# A minibinder against a putative bacterial ATP-dependent zinc protease domain

The binder covered a largely basic surface of a putative ATP-dependent zinc protease domain-containing protein from bacteria. Strands carrying lysines, an arginine and aromatic side chains lay there beside a helical segment and several lysine-bearing loops. All structures and binding effects below were computed estimates, which only experiments could confirm.

Target sequence: MKKKQKDLDVIGWREWVSFPELKIKTIKAKIDTGARTSALHVSNIKILKRTNEVKFTIHPVQRKRNPVLNSTAELVGERPIKSSNGDITIRPVIKTKLKIGKRFYSIELTLVNRDLMGFRLLLGRSAIKKRYLVNSGQSFLLEKKVAIKKQKAKSKVKKKKQKSKRKRGEK

Starting binder sequence: MTLEDFKAYVYKEKGEEEANSLIDYLNKAEPDEAVAEIFEEYFKDLGIKISKSEAYAIAAIWLKALKAEQ

Here is the predicted structure of the unmutated complex.
Amino acid sequence: MKKKQKDLDVIGWREWVSFPELKIKTIKAKIDTGARTSALHVSNIKILKRTNEVKFTIHPVQRKRNPVLNSTAELVGERPIKSSNGDITIRPVIKTKLKIGKRFYSIELTLVNRDLMGFRLLLGRSAIKKRYLVNSGQSFLLEKKVAIKKQKAKSKVKKKKQKSKRKRGEK
Amino acid sequence: MTLEDFKAYVYKEKGEEEANSLIDYLNKAEPDEAVAEIFEEYFKDLGIKISKSEAYAIAAIWLKALKAEQ
Repeated sequence: MKKKQKDLDVIGWREWVSFPELKIKTIKAKIDTGARTSALHVSNIKILKRTNEVKFTIHPVQRKRNPVLNSTAELVGERPIKSSNGDITIRPVIKTKLKIGKRFYSIELTLVNRDLMGFRLLLGRSAIKKRYLVNSGQSFLLEKKVAIKKQKAKSKVKKKKQKSKRKRGEK
Repeated sequence: MTLEDFKAYVYKEKGEEEANSLIDYLNKAEPDEAVAEIFEEYFKDLGIKISKSEAYAIAAIWLKALKAEQ
């Protein structure tokens, strides 16, 4: 079945997203088309093999220590990662539900204990393929598209009632 | 508006895969702010604005009903 490219919503190279199961109400994601898999910067990783879970700590606001979130997620894999000095570390892979725009679906996240070039979260191709096209020159498009649709709907309703209001352009 | 109306809406609007993901989450969730926002968005999609307290009340009632179906 061929899906038309014009049917995919466009997102910016960075977007605000949520992970409700991880108690992350909002977190800034870099959309990383150069990577297949997604990664989340966490600390205090503890693997609970008896229950197949991972506990970890998240600081969802970039460059801030607060708020602090302690989360548990389903462990679905482990990735051996070779560091630049040759050491091999094991990074857990979790499965959790991503909320991005109006879409809600499961993705896999590799938990990493290091900065992701100023981001807490990178979303790779597996998280966005078949759902979004990426505009590398724009940010936070999902919020702008929702606002534009609401303004057009309100304008049509006002025309039906034959009431006009000036556009509020401040703030 | 009923829980069954919500479930039908979600399956129609999001398709089976994403609807299953959302329902699976709700089956395990507590009636917190994240759940309240999901139901607030549902009513907003229908053109109905509800207050935050109404969204929490709906979350408590609908999550309880959803879990009882299991």

The helical, 70-residue binder met this surface mainly through helices 2 and 3. A script chose the mutations, and each design was built on and compared with the template, meaning the best design up to that point. All mutations were in the binder.

## Helix 2 and the surrounding charges

E18L replaced a helix 2 glutamate that lay against target R103 and Y105 and formed salt bridges with R103 and R131. Predicted affinity fell sharply, and the complex could not be modelled with confidence. Leucine has no charge to offer the arginines, which probably accounted for the loss.

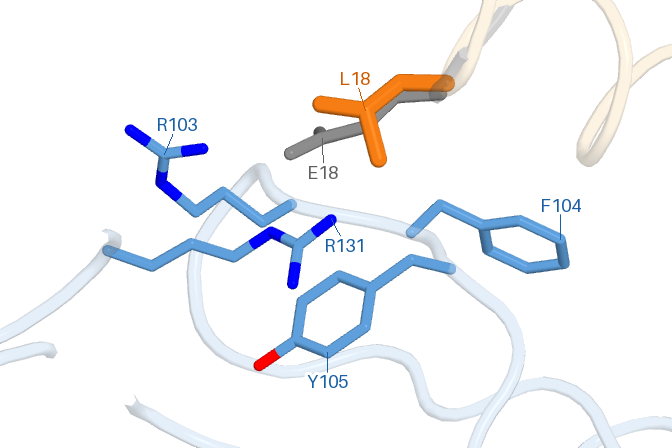
E18L overlaid on the template's pose near target R103, F104, Y105 and R131, with the old side chain gray, the new one orange and target residues blue. These views use one predicted model apiece and draw its polar contacts as dashes; the text goes by what most predictions agree on, which may be fewer bonds.

Y25L removed the helix 2 aromatic ring that rested on target P20, E21, K97 and F104. This was expected to hurt binding severely. No reliable pose emerged, but leucine may have been too small to span the surface that tyrosine covered.

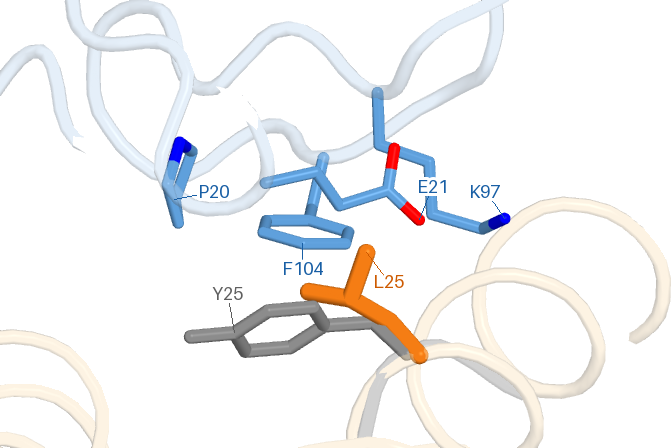
Y25L overlaid on the template's pose, with target P20, E21, K97 and F104.

Y25W/D45R changed the same tyrosine together with a helix 3 aspartate paired with target K102. Predicted affinity decreased, and the binder's placement was uncertain. Tryptophan might have fitted poorly, or arginine might have repelled K102; the design could not separate these effects.

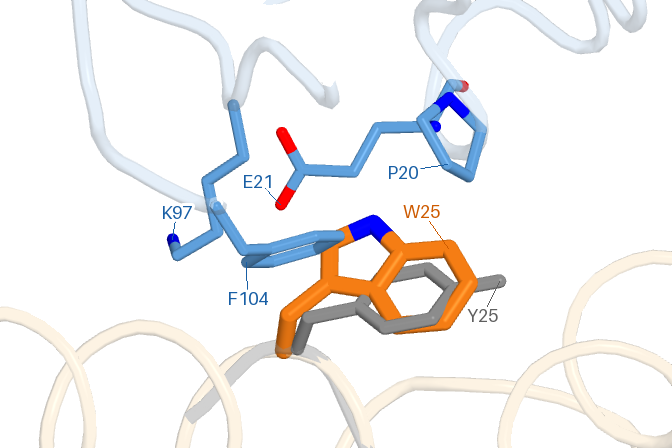
Y25W superimposed on the template's pose beside target P20, E21, K97 and F104.

E18R/K44L reversed the charge facing target R103 and R131 and removed a helix 3 lysine that sat near the like-charged target K150. A large fall in predicted affinity followed, again without a dependable pose. Placing arginine among arginines plausibly outweighed any relief near K150, although K44L was never tested alone.

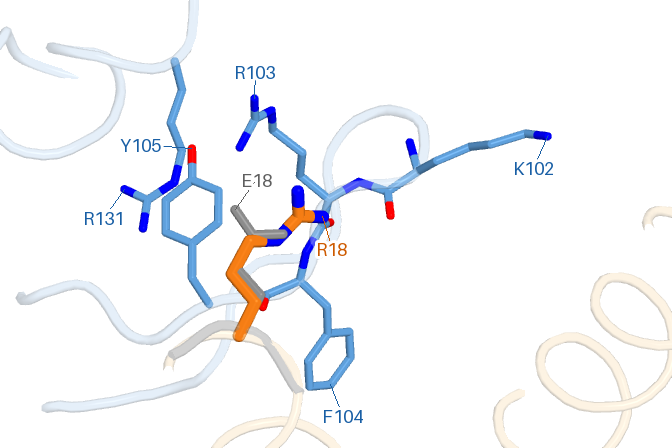
E18R overlaid on the template's pose, with target K102 to Y105 and R131.

In E33Y/E41Y, tyrosines replaced helix 3 glutamates that formed salt bridges with target K25 and K99, respectively. Predicted affinity dropped steeply, and the model settled on no convincing arrangement. Lost charge pairing and added bulk were both possible causes. The starting sequence remained the template.

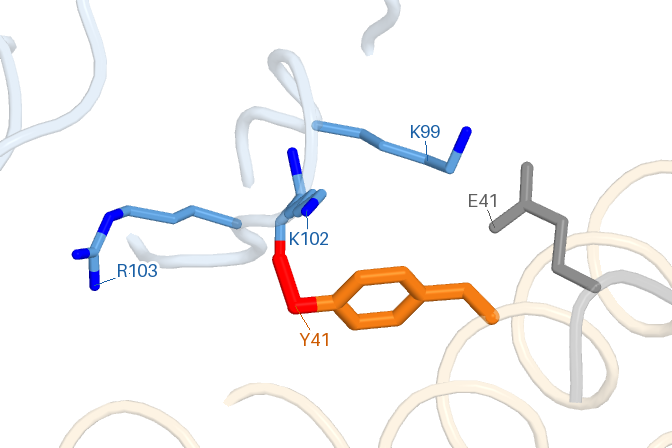
E41Y with target K99, K102 and R103.

## The target strand at R103 to Y105 and its neighbours

E18D shortened the glutamate that touched target R103, Y105 and R131 by one methylene group. Predicted affinity rose, and this design became the template. D18 kept the salt bridge to R103 and gave up Y105 and R131, but it now lay against F104 and hydrogen-bonded to its backbone. Binder S21 also gained contact with F104. The shorter acid probably let helix 2 sit more snugly against the strand.

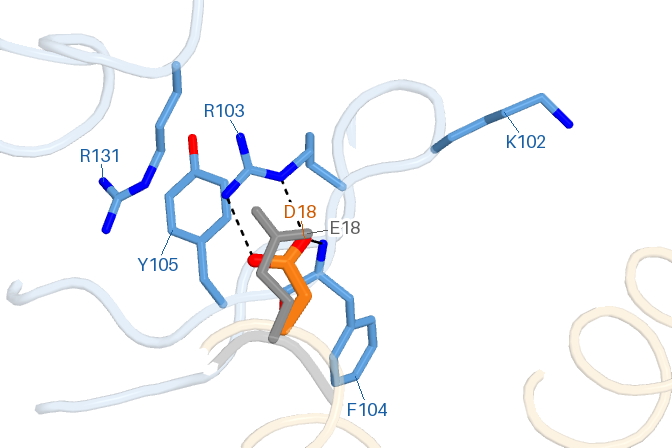
E18D with target K102 to Y105 and R131.

Y25R/E37K introduced positive charges in place of the tyrosine on the target's P20/F104 patch and a helix 3 glutamate paired with target K25. The pair was expected to hurt binding badly, and it yielded no trustworthy pose. Either mutation could have been responsible, since both brought a cation toward target lysines and Y25R also removed the ring.

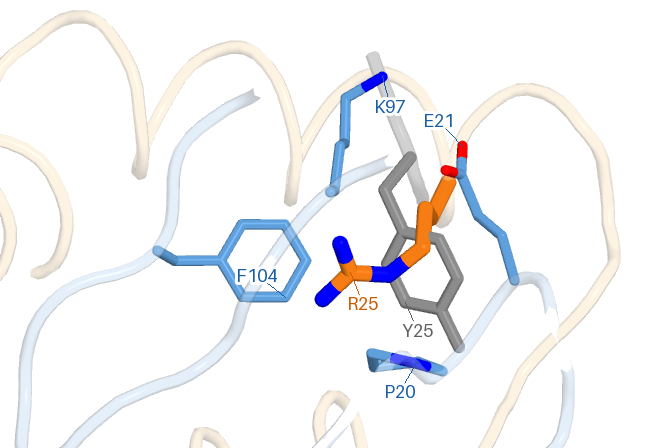
Y25R overlaid on the template's pose near target P20, E21, K97 and F104.

E17M exchanged a helix 2 glutamate that, in this template, formed salt bridges with target R103 and R131. Predicted affinity decreased greatly. The methionine found no lasting contact and the binder shifted, suggesting that the acid had helped hold this end of the helix against the arginines.

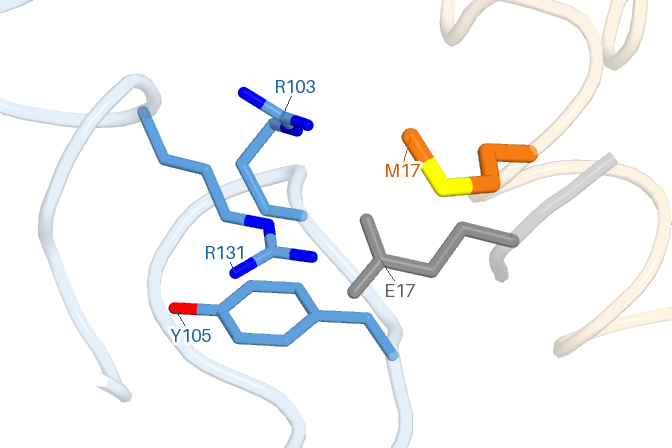
E17M with target R103, Y105 and R131.

## The target's P20 to K25 segment and the adjoining strands

A34I enlarged a helix 3 alanine that only grazed target P20. Predicted affinity increased, and the mutation was carried forward. I34 nestled against P20, K23 and K25 of the target, probably filling space beside the proline ring and the hydrocarbon portions of the lysines. The gain came even though binder D24 moved close to the like-charged target E21.

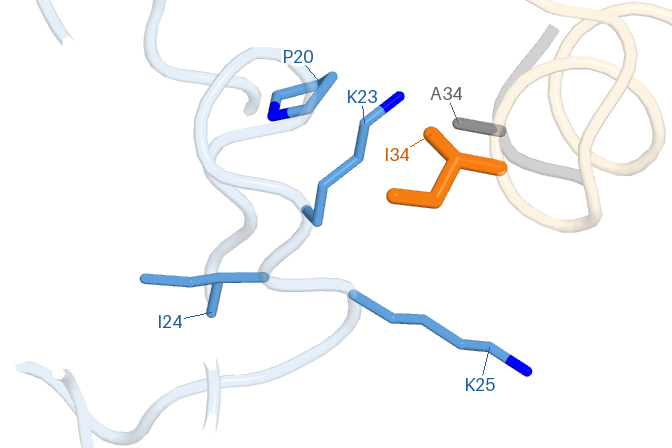
A34I with target P20, K23, I24 and K25.

S21P placed proline in helix 2, where serine had contacted target K97 and F104. The result was a large decrease in predicted affinity. P21 touched K97 and Y105, while binder D18 lost its packing and backbone hydrogen bond with F104. Proline lacks the amide hydrogen used within a helix and may have distorted this stretch.

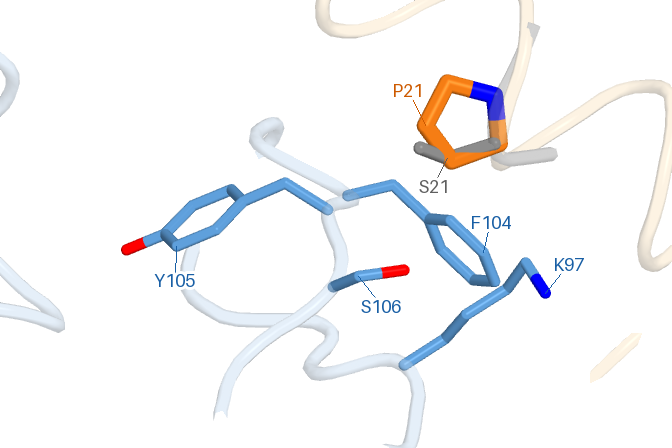
S21P with target K97, F104, Y105 and S106.

D18E restored the longer acid where aspartate had engaged target R103 and the F104 backbone. Predicted affinity fell. E18 retained those interactions and added Y105 and R131, but binder S21 lost contact with F104. A longer contact list was therefore no guarantee of improvement, and the extra length may have disturbed the seating of helix 2.

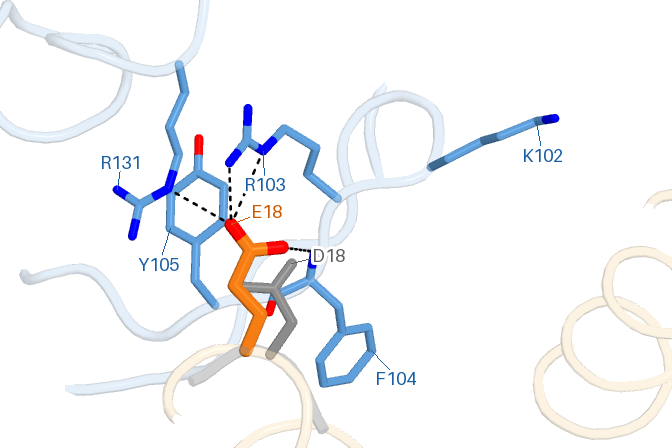
D18E with target K102 to Y105 and R131.

## The region around target K102

K14Q altered a helix 1 lysine that hydrogen-bonded to the backbone of target K102. It was expected to hurt binding considerably. Q14 still touched K102 but made no such bond. Binder D18 also lost its packing on R103 and its hold on F104, contacting Y105 and R131 instead. The lysine may thus have helped position the neighbouring helix.

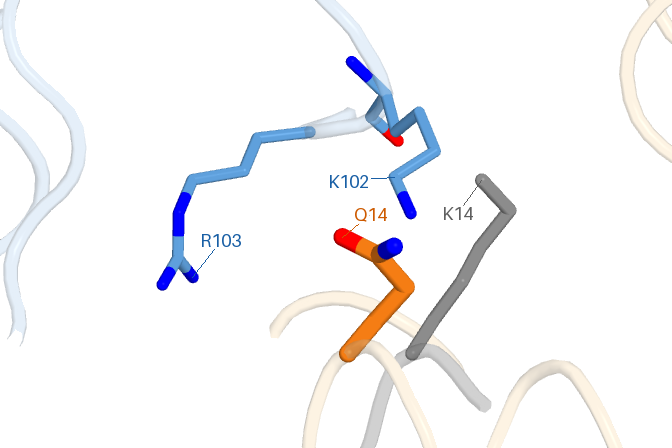
K14Q with target K102 and R103.

K14G removed entirely the side chain that reached the target K102 backbone. Here too, predicted affinity fell a long way. G14 made no persistent contact, the binder moved, and D18 picked up a salt bridge with target R131. Loss of the backbone hydrogen bond was common to both K14 mutations, and glycine may also have weakened helix 1.

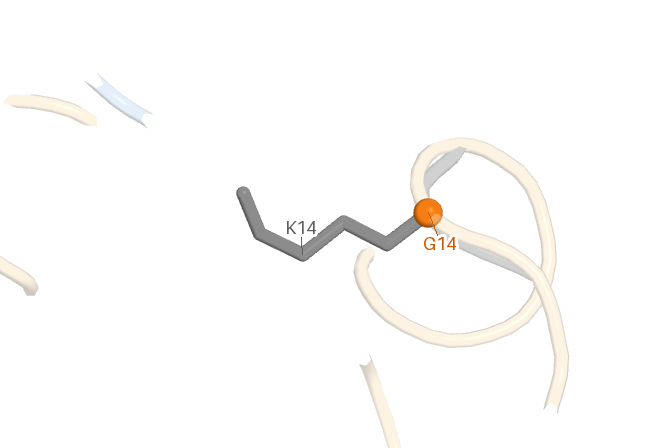
K14G with the earlier binder overlaid on the new pose, and no target residue near enough to be drawn.

D18E/E41T lengthened the aspartate at target R103 and F104 and replaced the helix 3 glutamate paired with target K99. Predicted affinity decreased sharply. In a shifted pose, E18 paired with R103 and R131 and touched Y105, but neither it nor binder S21 contacted F104. T41 lay against target K102, and binder I38 reached K99. Withdrawal from F104 was a plausible cause, although the share of each mutation was unclear.

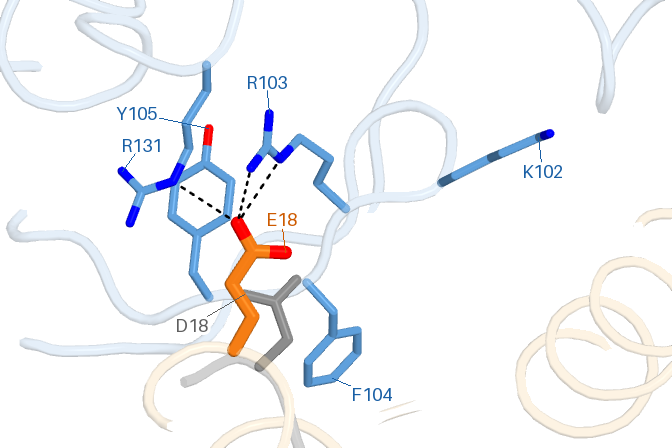
D18E in the double mutant, with target K102 to Y105 and R131.

## Helix 3 and other parts of the bundle

E37D/L46A shortened two helix 3 residues: a glutamate that packed and paired with target K25, and a leucine with no regular target contact. Predicted affinity rose, and both mutations entered the template. The pose shifted, leaving D37 only marginally in touch with K25 and A46 still without a partner on the target. These contacts did not explain the gain, and neither mutation could be credited alone.

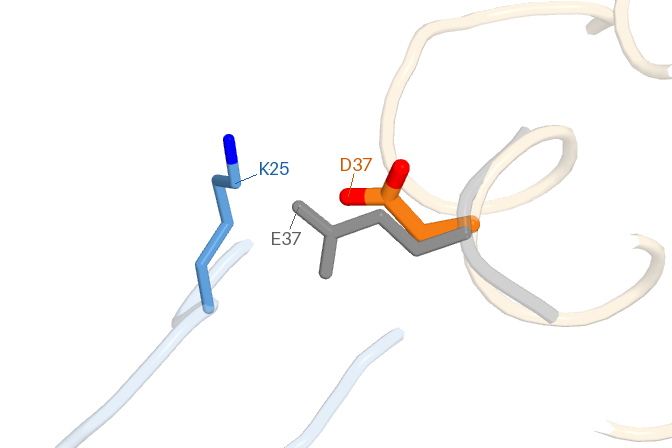
E37D with target K25.

S21P/E33R changed the serine lying on target K97 and F104 and the glutamate paired with target K25. Together they were expected to hurt binding severely. P21 touched K97, F104 and Y105, but binder D18 no longer packed against F104, and R33 brought a positive charge close to K25. Proline had already lowered predicted affinity by itself, so any added cost of the charge reversal could only be inferred.

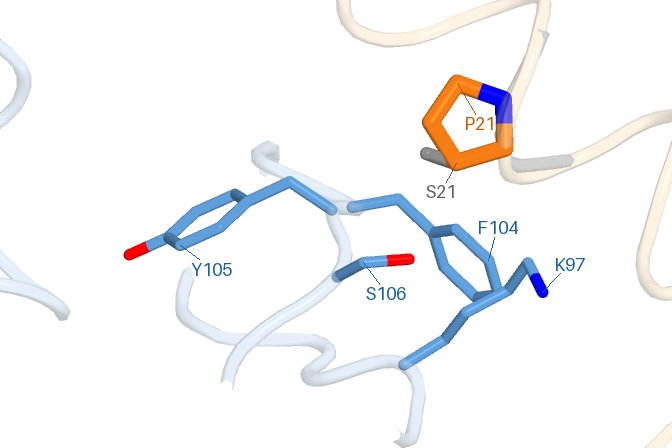
S21P in the double mutant, with target K97, F104, Y105 and S106.

D18E was then applied to the updated template, in which aspartate still contacted target R103 and F104. Predicted affinity decreased. E18 kept the R103 salt bridge and the backbone hydrogen bond but traded packing on F104 for Y105. As in the other comparisons at this position, glutamate seemed to weaken the fit of helix 2 around F104.

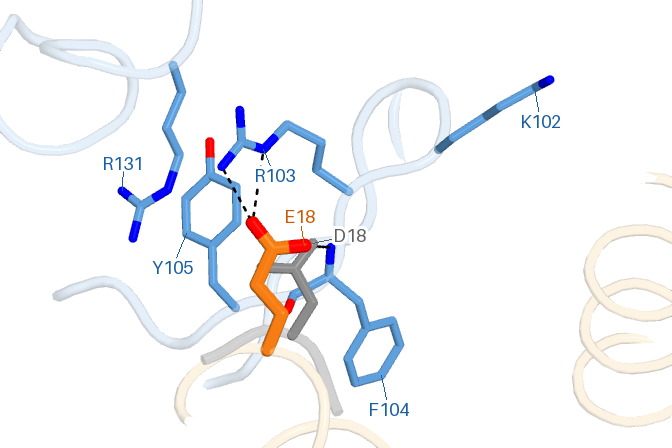
D18E on the updated template, with target K102 to Y105 and R131.

E41T/I61T replaced the glutamate paired with target K99 and a helix 4 isoleucine that made no consistent target contact. Predicted affinity increased, and the design became the template. T41 hydrogen-bonded to K99 and lay against K99 and K102, while T61 remained outside the interface. Binder Y42 gained packing and a backbone hydrogen bond with target K102, and D18 added a salt bridge to R131. The compact threonine may have let helix 3 approach the loop, but E41T was never isolated and had earlier accompanied a large predicted loss alongside D18E.

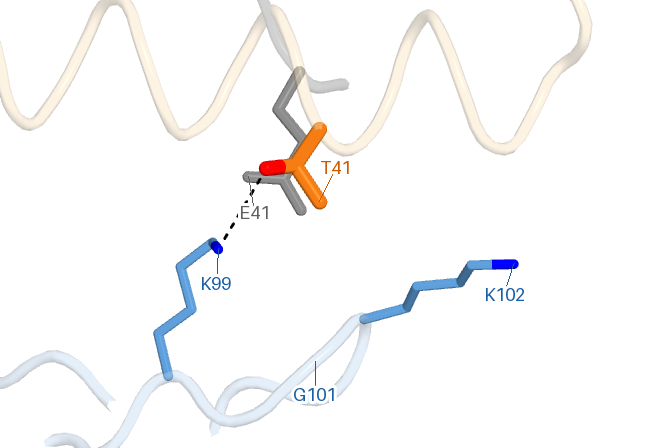
E41T with target K99, G101 and K102.

## The resulting complex

The best design carried E18D/A34I/E37D/E41T/L46A/I61T. Its predicted affinity was far higher than that of the starting binder, and its interface was modelled with confidence.

Final binder sequence: MTLEDFKAYVYKEKGEEDANSLIDYLNKAEPDEIVADIFETYFKDAGIKISKSEAYAIAATWLKALKAEQ

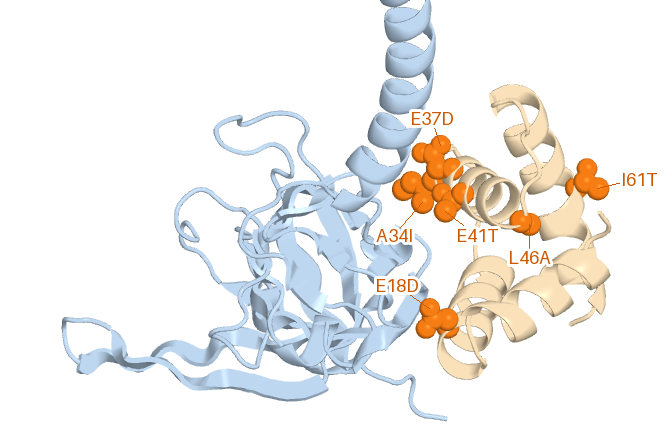
The whole final complex, with the target pale blue, the binder pale orange and side chains that differ from the start shown as orange spheres.

## What the predictions favored on this surface

The predictions favored a small hydrophobic centre ringed by acids. Binder Y25, L22 and I38 covered target F104, while Y25, I34 and I38 covered P20. Tyrosine was preferred to leucine at position 25, and isoleucine to alanine at 34. At position 18, the short aspartate was consistently preferred to glutamate; it bonded to the F104 backbone, with binder S21 lying against the same residue.

Around this centre, binder E17 paired with target R131, and D18 with R103 and R131. Binder D24 paired with target K97, D32 with K23, E33 and D37 with K25, and D45 with K102. The target's K99/K102 region also accommodated neutral polar contacts from binder T41 and Y42. Lysine was favored over glutamine or glycine at binder position 14, although it was not among the contacts of the final model.

The predictions argued against hydrophobic replacements for the acids at binder positions 17 and 18, and against proline at 21. Every design that added a positive charge opposite the target's lysines or arginines also lost predicted affinity, though each contained a second mutation. Overall, the models favored side chains that complemented the basic rim while allowing close packing on P20 and F104.